# Minibinder design against a Fido domain-containing protein

The target was a Fido domain-containing protein from Bacilli, and the sequence used may represent just one domain of it.

Target sequence: MRYLTEPEIIMLNGLLIKKYSPMEPIGVVEPNSLNMSVELPKQVVFNQELYPSIPEKAGILYKNLVIKHCFANANKRTALASLGLFLKYNGWQLLAGNKDAEDFTVAIALDSNMALTTISNWIEKNSAMPKIR

Starting minibinder, 65 residues: MSEKEKLVKELKKIFKKATNKSVSDEFLEAVKENVSIETLKEALEFYKKEPKKGLKTLKEFVESN

Backbone model:
Amino acid sequence: MRYLTEPEIIMLNGLLIKKYSPMEPIGVVEPNSLNMSVELPKQVVFNQELYPSIPEKAGILYKNLVIKHCFANANKRTALASLGLFLKYNGWQLLAGNKDAEDFTVAIALDSNMALTTISNWIEKNSAMPKIR
Amino acid sequence: MSEKEKLVKELKKIFKKATNKSVSDEFLEAVKENVSIETLKEALEFYKKEPKKGLKTLKEFVESN
Repeated sequence: MRYLTEPEIIMLNGLLIKKYSPMEPIGVVEPNSLNMSVELPKQVVFNQELYPSIPEKAGILYKNLVIKHCFANANKRTALASLGLFLKYNGWQLLAGNKDAEDFTVAIALDSNMALTTISNWIEKNSAMPKIR
Repeated sequence: MSEKEKLVKELKKIFKKATNKSVSDEFLEAVKENVSIETLKEALEFYKKEPKKGLKTLKEFVESN
């Protein structure tokens, strides 16, 4: 299992800002929220993972990066890029088109109470799993 | 060493000094595959703009976590 680290997500955020909106400020504005977003996928309660599957781990990371407003700018873009990279690290591939992925990211932002199962099901439906070769 | 590899290694060095944590080589490969040389240069310029101020700013972000 490969998890993204805080410095990796911070670097993603800075790169995305320089690519798409280079005049906007770069910075972490909610560092405790960023730490929690990075650590939640790893959580174990009663000797069982709180988020046992790749879609659940990816989903809780993605949701929190959208809704917790960890960065000064590019929170939605950072969340979507982090989702794609987390899946790739773990042998998955997000297959959603850019428009569909952006629309779903906006849907999460507009409904902070969206169930994790809604998000993890969307991820599973829109991703390719590892091939046996 | 390619220009992209030189740029991402420099970014890695800056972030390691600031965060006391490494970004992975696998992550840097993804950066090289998906980020243009122009964007890498602009990001490096930002993080190096004032060496003392830039390093302190990165360190402040990490320490607040």

The site was mostly helical, taking in the target's stretch from P7 to K19 together with L85, K88 and Y89. It mixed nonpolar side chains such as I10, M11 and L15 with charged ones such as E8 and K18, while target loops contributed R2, I26 and V28. All structures and changes in binding described here were computed, not measured.

## The first loop and its neighbouring helices

The first candidate combined V23K and E33W. Binder V23, in the loop after helix 1, had rested against target P7, E8 and M11, while E33 in helix 2 had formed a salt bridge with target K88. Predicted engagement of the target waned sharply, and the starting design remained the template, the best design so far. No reliable bound arrangement emerged. Burying a charge or losing the salt bridge could have been responsible, but the two effects were not separated.

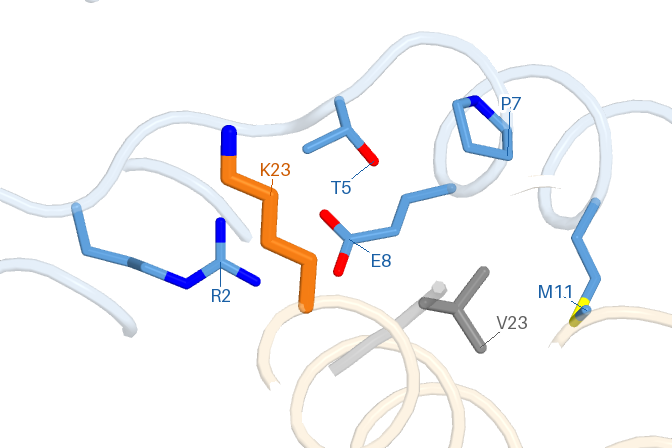
V23K laid onto the earlier pose near target R2, T5, P7, E8 and M11, with the old side chain gray, the new one orange and target residues blue. Each close-up shows one of several predicted models, with close polar atoms joined by dashes; the description keeps to bonds found in a majority of the models.

The next candidate paired K21M and T39V. The binder's loop residue K21 had touched target P7, and T39 in helix 3 had lain against target K18 and K19. The computed verdict was beneficial, and both mutations entered the template. M21 additionally reached target I10 and V39 added target L15, although binder S24 lost its backbone hydrogen bond to target E8. Both replacements plausibly suited their nonpolar neighbours, though neither could be credited alone.

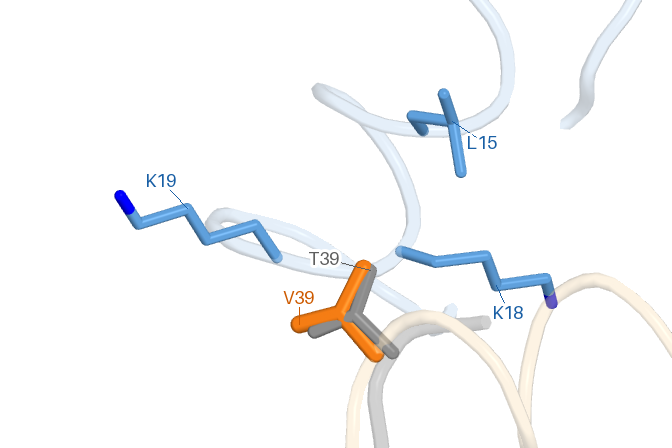
T39V beside target L15, K18 and K19.

F15K changed a helix 1 residue whose ring had covered target I10 and M11. In the prediction, this variant looked like a far worse binder than the template and was dropped. It could not be placed on the target with confidence, probably because lysine brought a charge to a nonpolar patch with nothing to compensate it.

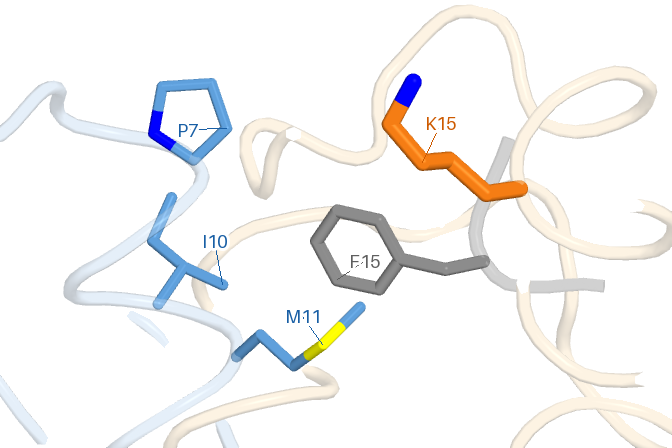
F15K laid onto the earlier pose, with target P7, I10 and M11.

V23M lengthened the loop side chain that sat against target P7, E8 and M11. Set against the template, it was a weaker predicted binder, so valine stayed. Methionine held no consistent contact and the binder shifted: its F15 and M21 left target I10, and its S24 lost a hydrogen bond to target R2. New contacts formed, including binder F15 with target P7 and E8, but the original seating seemed to need a compact residue at 23.

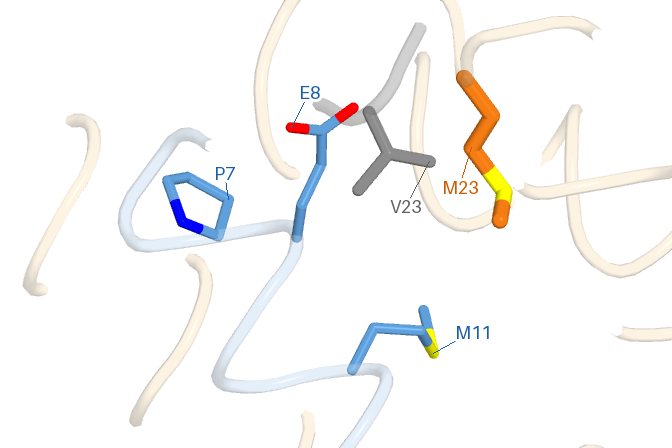
V23M with target P7, E8 and M11.

## Helix 4

L58V shortened a helix 4 residue that had touched target E6 and I10. When it was put into the binder, predicted affinity held, and the template was left alone. Valine only grazed target V28, and binder F61 lost its own contact with that residue, suggesting that this packing contributed little.

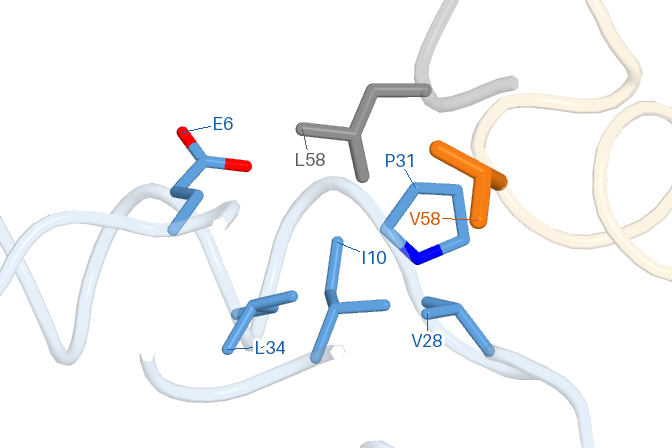
L58V with target E6, I10, V28, P31 and L34.

F61L removed a ring in the same helix that had lain against target V28, V29 and P31. Modelled engagement persisted essentially unchanged, and the mutation was not kept. Leucine made no lasting contact, which again implied that helix 4 was peripheral.

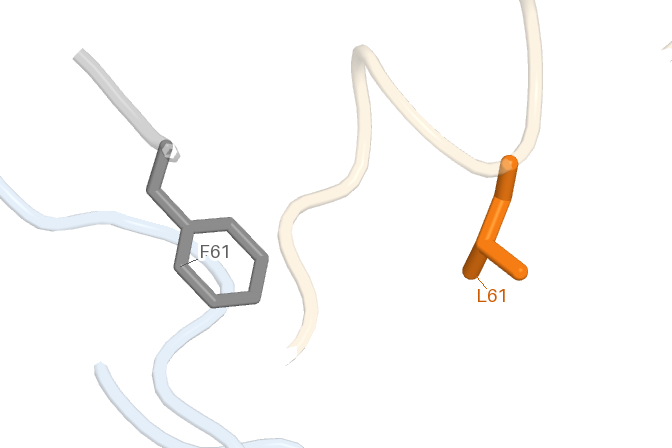
F61L with the old binder laid onto the new pose and no target residue close enough to draw.

## Helix 3 and the loops on either side

V35F enlarged a residue in the loop before helix 3, where valine had touched only target L15. The predicted effect was beneficial, and this candidate became the template. The ring spread across target L12, L15, L16 and K19, probably covering nonpolar surface beyond valine's reach. Elsewhere, binder F15 gained target P7 and binder F61 lost target V28.

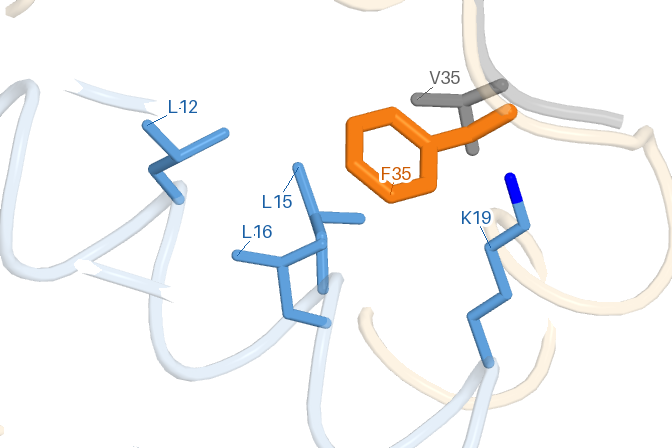
V35F with target L12, L15, L16 and K19.

E38K reversed the charge of a helix 3 residue that had no stable contact with the target. The modelled variant looked like neither a better nor a worse binder and was set aside. Lysine found no partner either, as would be expected of a position facing solvent.

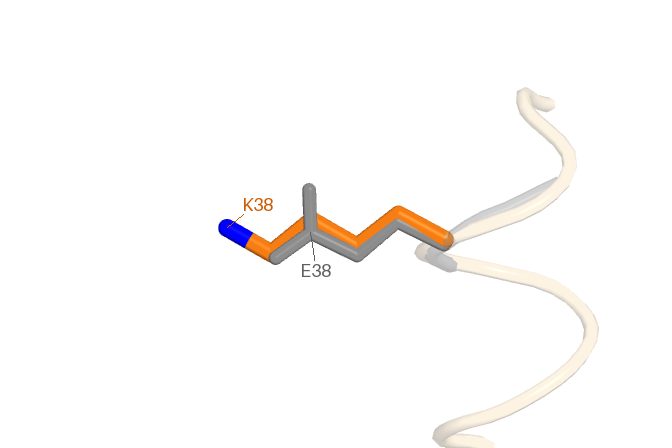
E38K, with no target residue near enough to show.

V39I added a carbon to the side chain lying against target L15, K18 and K19. Compared with the template, it was predicted to be an equivalent binder, and valine was retained. Isoleucine kept both target lysines but not L15. Either branched residue apparently suited the hydrocarbon stems of those lysines.

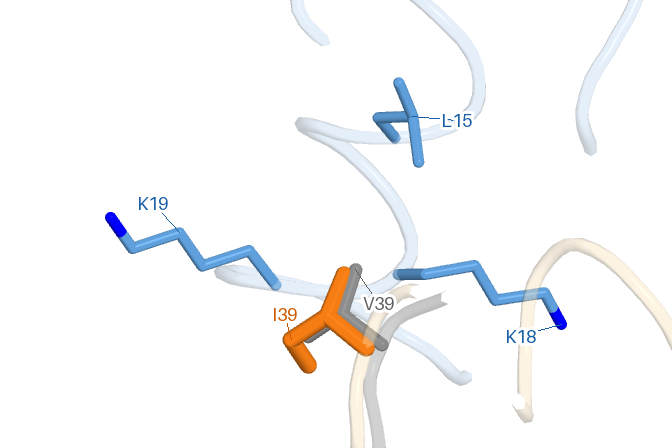
V39I beside target L15, K18 and K19.

F35W and A43D came together. Binder F35 had covered target L12, L15, L16 and K19, while A43 in helix 3 had only brushed target L15 and K18. With both in the binder, predicted affinity fell steeply, and neither was kept. The complex was too uncertain to assign contacts. Tryptophan may have been too bulky, or aspartate poorly tolerated near target L15, but neither was tried alone.

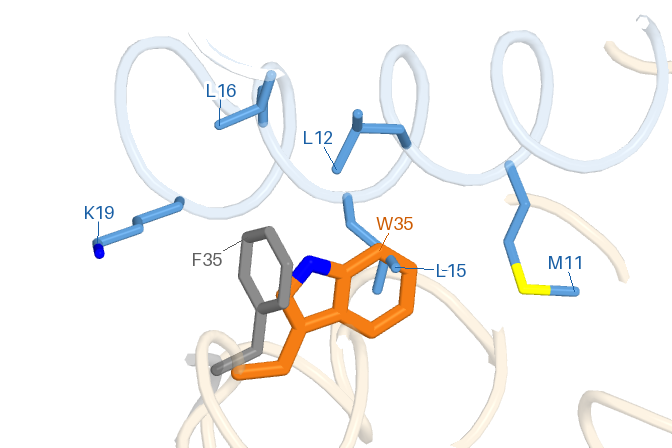
F35W laid onto the earlier pose, with target M11, L12, L15, L16 and K19.

L55W altered the loop before helix 4, where leucine had touched target V28. Computed engagement stayed about level, leaving the template as it was. Tryptophan lay against target I10 instead, perhaps trading one modest contact for another.

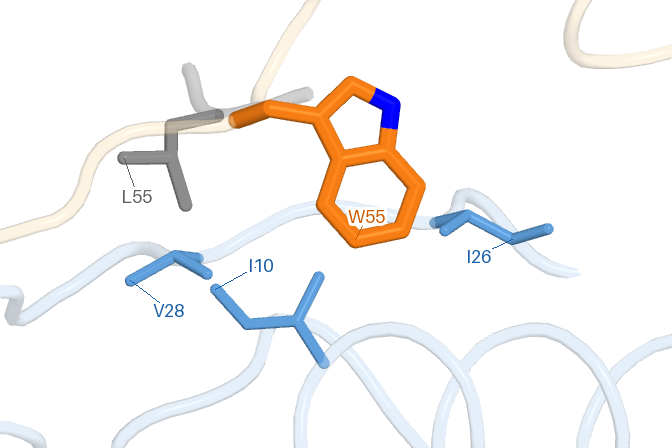
L55W with target I10, I26 and V28.

F35Q put a polar amide in place of the ring spanning target L12, L15, L16 and K19. The computed verdict was detrimental, and phenylalanine stayed. Glutamine touched only target L15, as valine had, supporting the inference that broad nonpolar coverage mattered here.

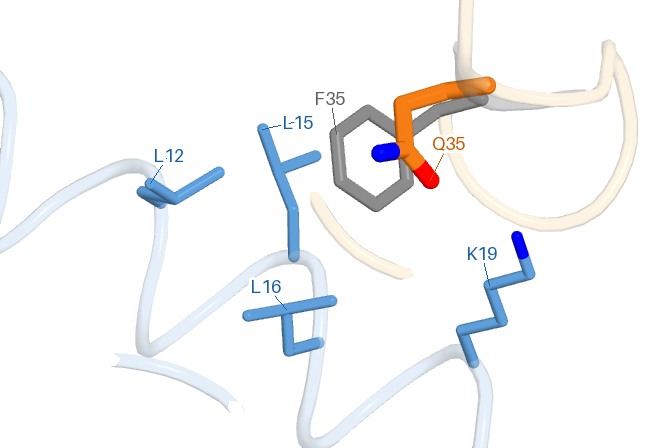
F35Q with target L12, L15, L16 and K19.

V39N introduced an amide where valine had met target L15, K18 and K19. This variant looked like a worse binder in the prediction and was not adopted. Asparagine retained only target K19, binder E42 lost target K18, and binder S24 lost its hydrogen bond to target E8. Since isoleucine had given up target L15 without penalty, polarity or shape was a likelier cause than that contact alone.

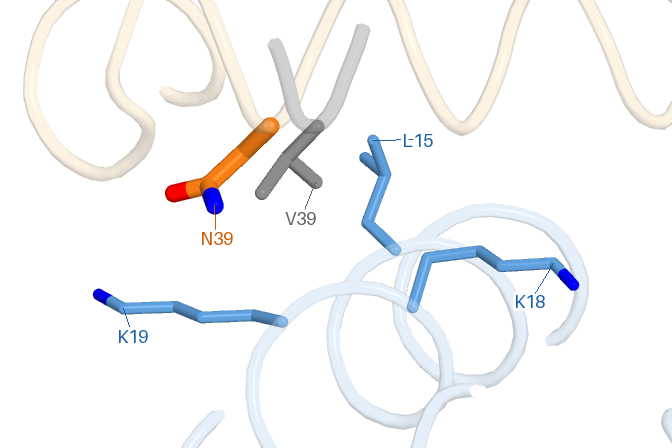
V39N beside target L15, K18 and K19.

L55I moved the branch point of the loop side chain that touched target V28. Set against the template, it was expected to bind equally well, and leucine remained. Isoleucine merely skimmed target G27. With three residues performing alike, the position appeared permissive.

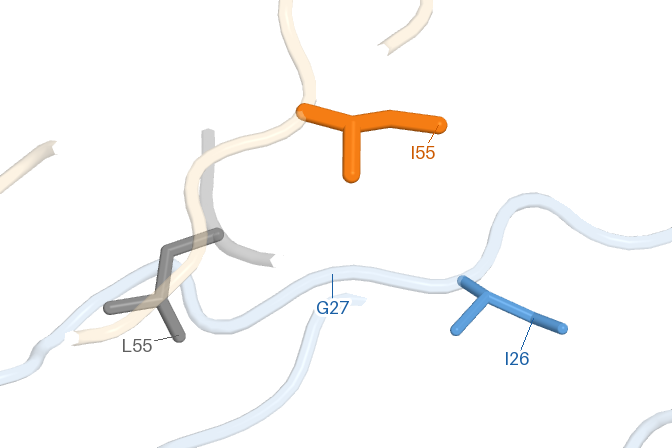
L55I with the old binder laid onto the new pose, near target I26 and G27.

L40Y placed an aromatic ring in helix 3, where leucine had scarcely reached target L15. When it went into the binder, predicted affinity rose, and the mutation joined the template. Tyrosine settled against target L15, binder A30 gained a backbone hydrogen bond to target K88, and binder V31 met target L85. Binder F15, S24 and F27 lost contacts with target P7, E8 and L12, respectively. The gain may have come from the ring's longer reach, the adjusted seating of helix 2, or both.

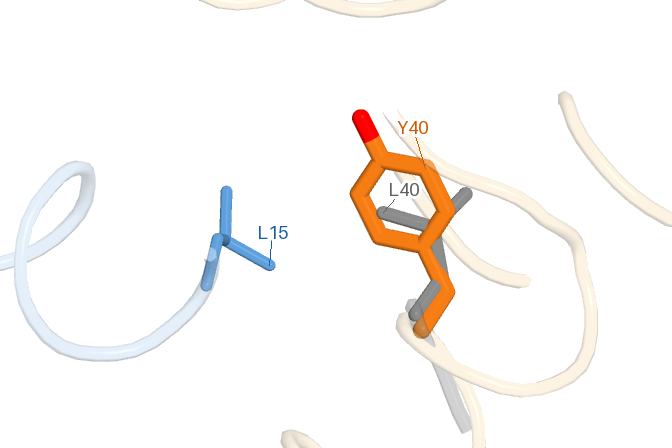
L40Y beside target L15.

## Helices 4 and 1

G54F and L58S changed the binder's last loop and helix 4, at positions where neither residue held a steady target contact in this template. Predicted engagement persisted much as before, and the pair was not carried forward. F54 lay against target I26 and made a backbone-to-backbone hydrogen bond with target V28, while S58 brushed target P31, N32 and N35. The added contacts did not explain the unchanged result.

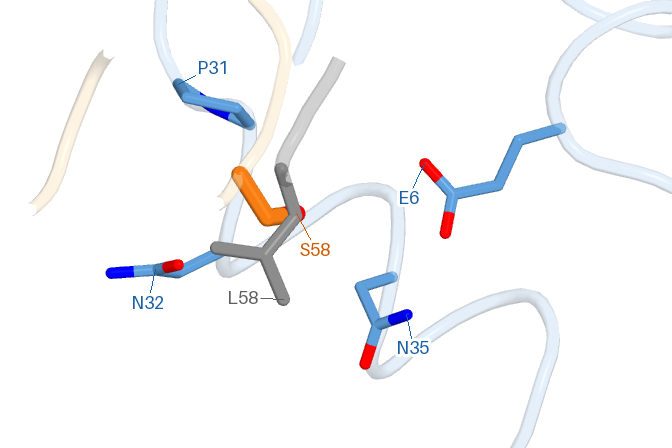
L58S with target E6, P31, N32 and N35.

F15V substituted a small nonpolar residue for the helix 1 ring on target I10 and M11. The computed verdict was strongly detrimental, and the template stood. Valine reached only target M11. Binder M21 also left target I10, and binder A30 and F46 lost target K88 and K18, respectively. Gains elsewhere, including hydrogen bonds to target E8 and Y89, did not compensate. Together with F15K, this suggested that the position needed bulk as well as nonpolar character.

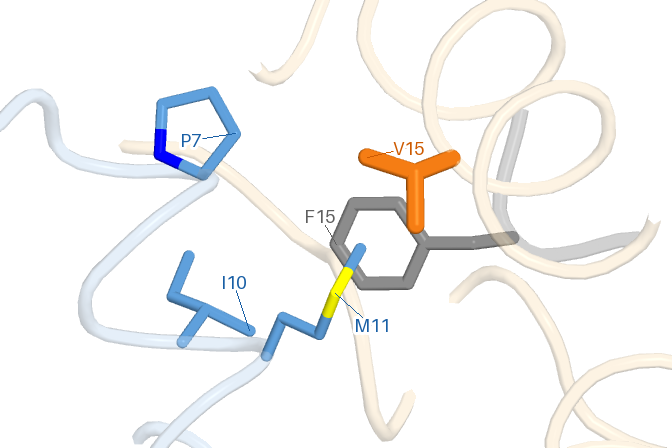
F15V with target P7, I10 and M11.

## The whole interface

The best design was the L40Y candidate, which also carried K21M, T39V and V35F. It was predicted to bind far better than the start, and its interface was modelled with confidence.

Final sequence: MSEKEKLVKELKKIFKKATNMSVSDEFLEAVKENFSIEVYKEALEFYKKEPKKGLKTLKEFVESN

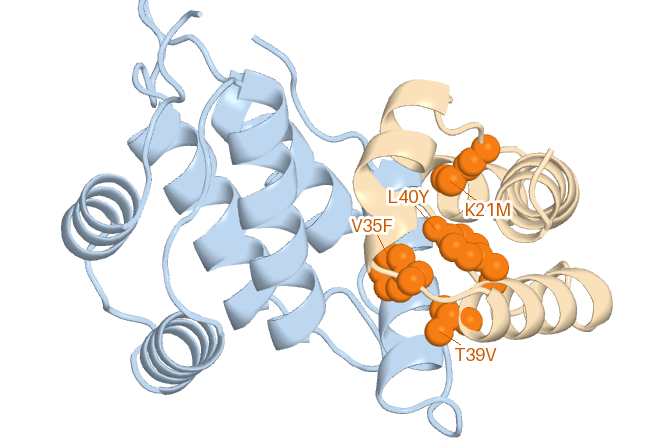
The final complex, with the target pale blue, the binder pale orange and side chains that differ from the start shown as orange spheres.

The predictions favored nonpolar coverage along the target helix from P7 to K19. At one end, that meant phenylalanine at binder position 15 over target I10 and M11, and a compact valine at 23. Binder M21 sat alongside, though its benefit was never isolated. At the other end, around target L15, they favored phenylalanine at 35, tyrosine at 40, and valine or isoleucine at 39. Binder L11, F27 and F46 also lay in the interface but were never varied, while the mutations tried at 38, 54, 55, 58 and 61 made little difference.

The predictions argued against lysine or valine at binder position 15, methionine at 23, and polar amides at 35 or 39. They also disfavored V23K with E33W and F35W with A43D, pairs that each placed a new charge near nonpolar target surface and added a bulky tryptophan.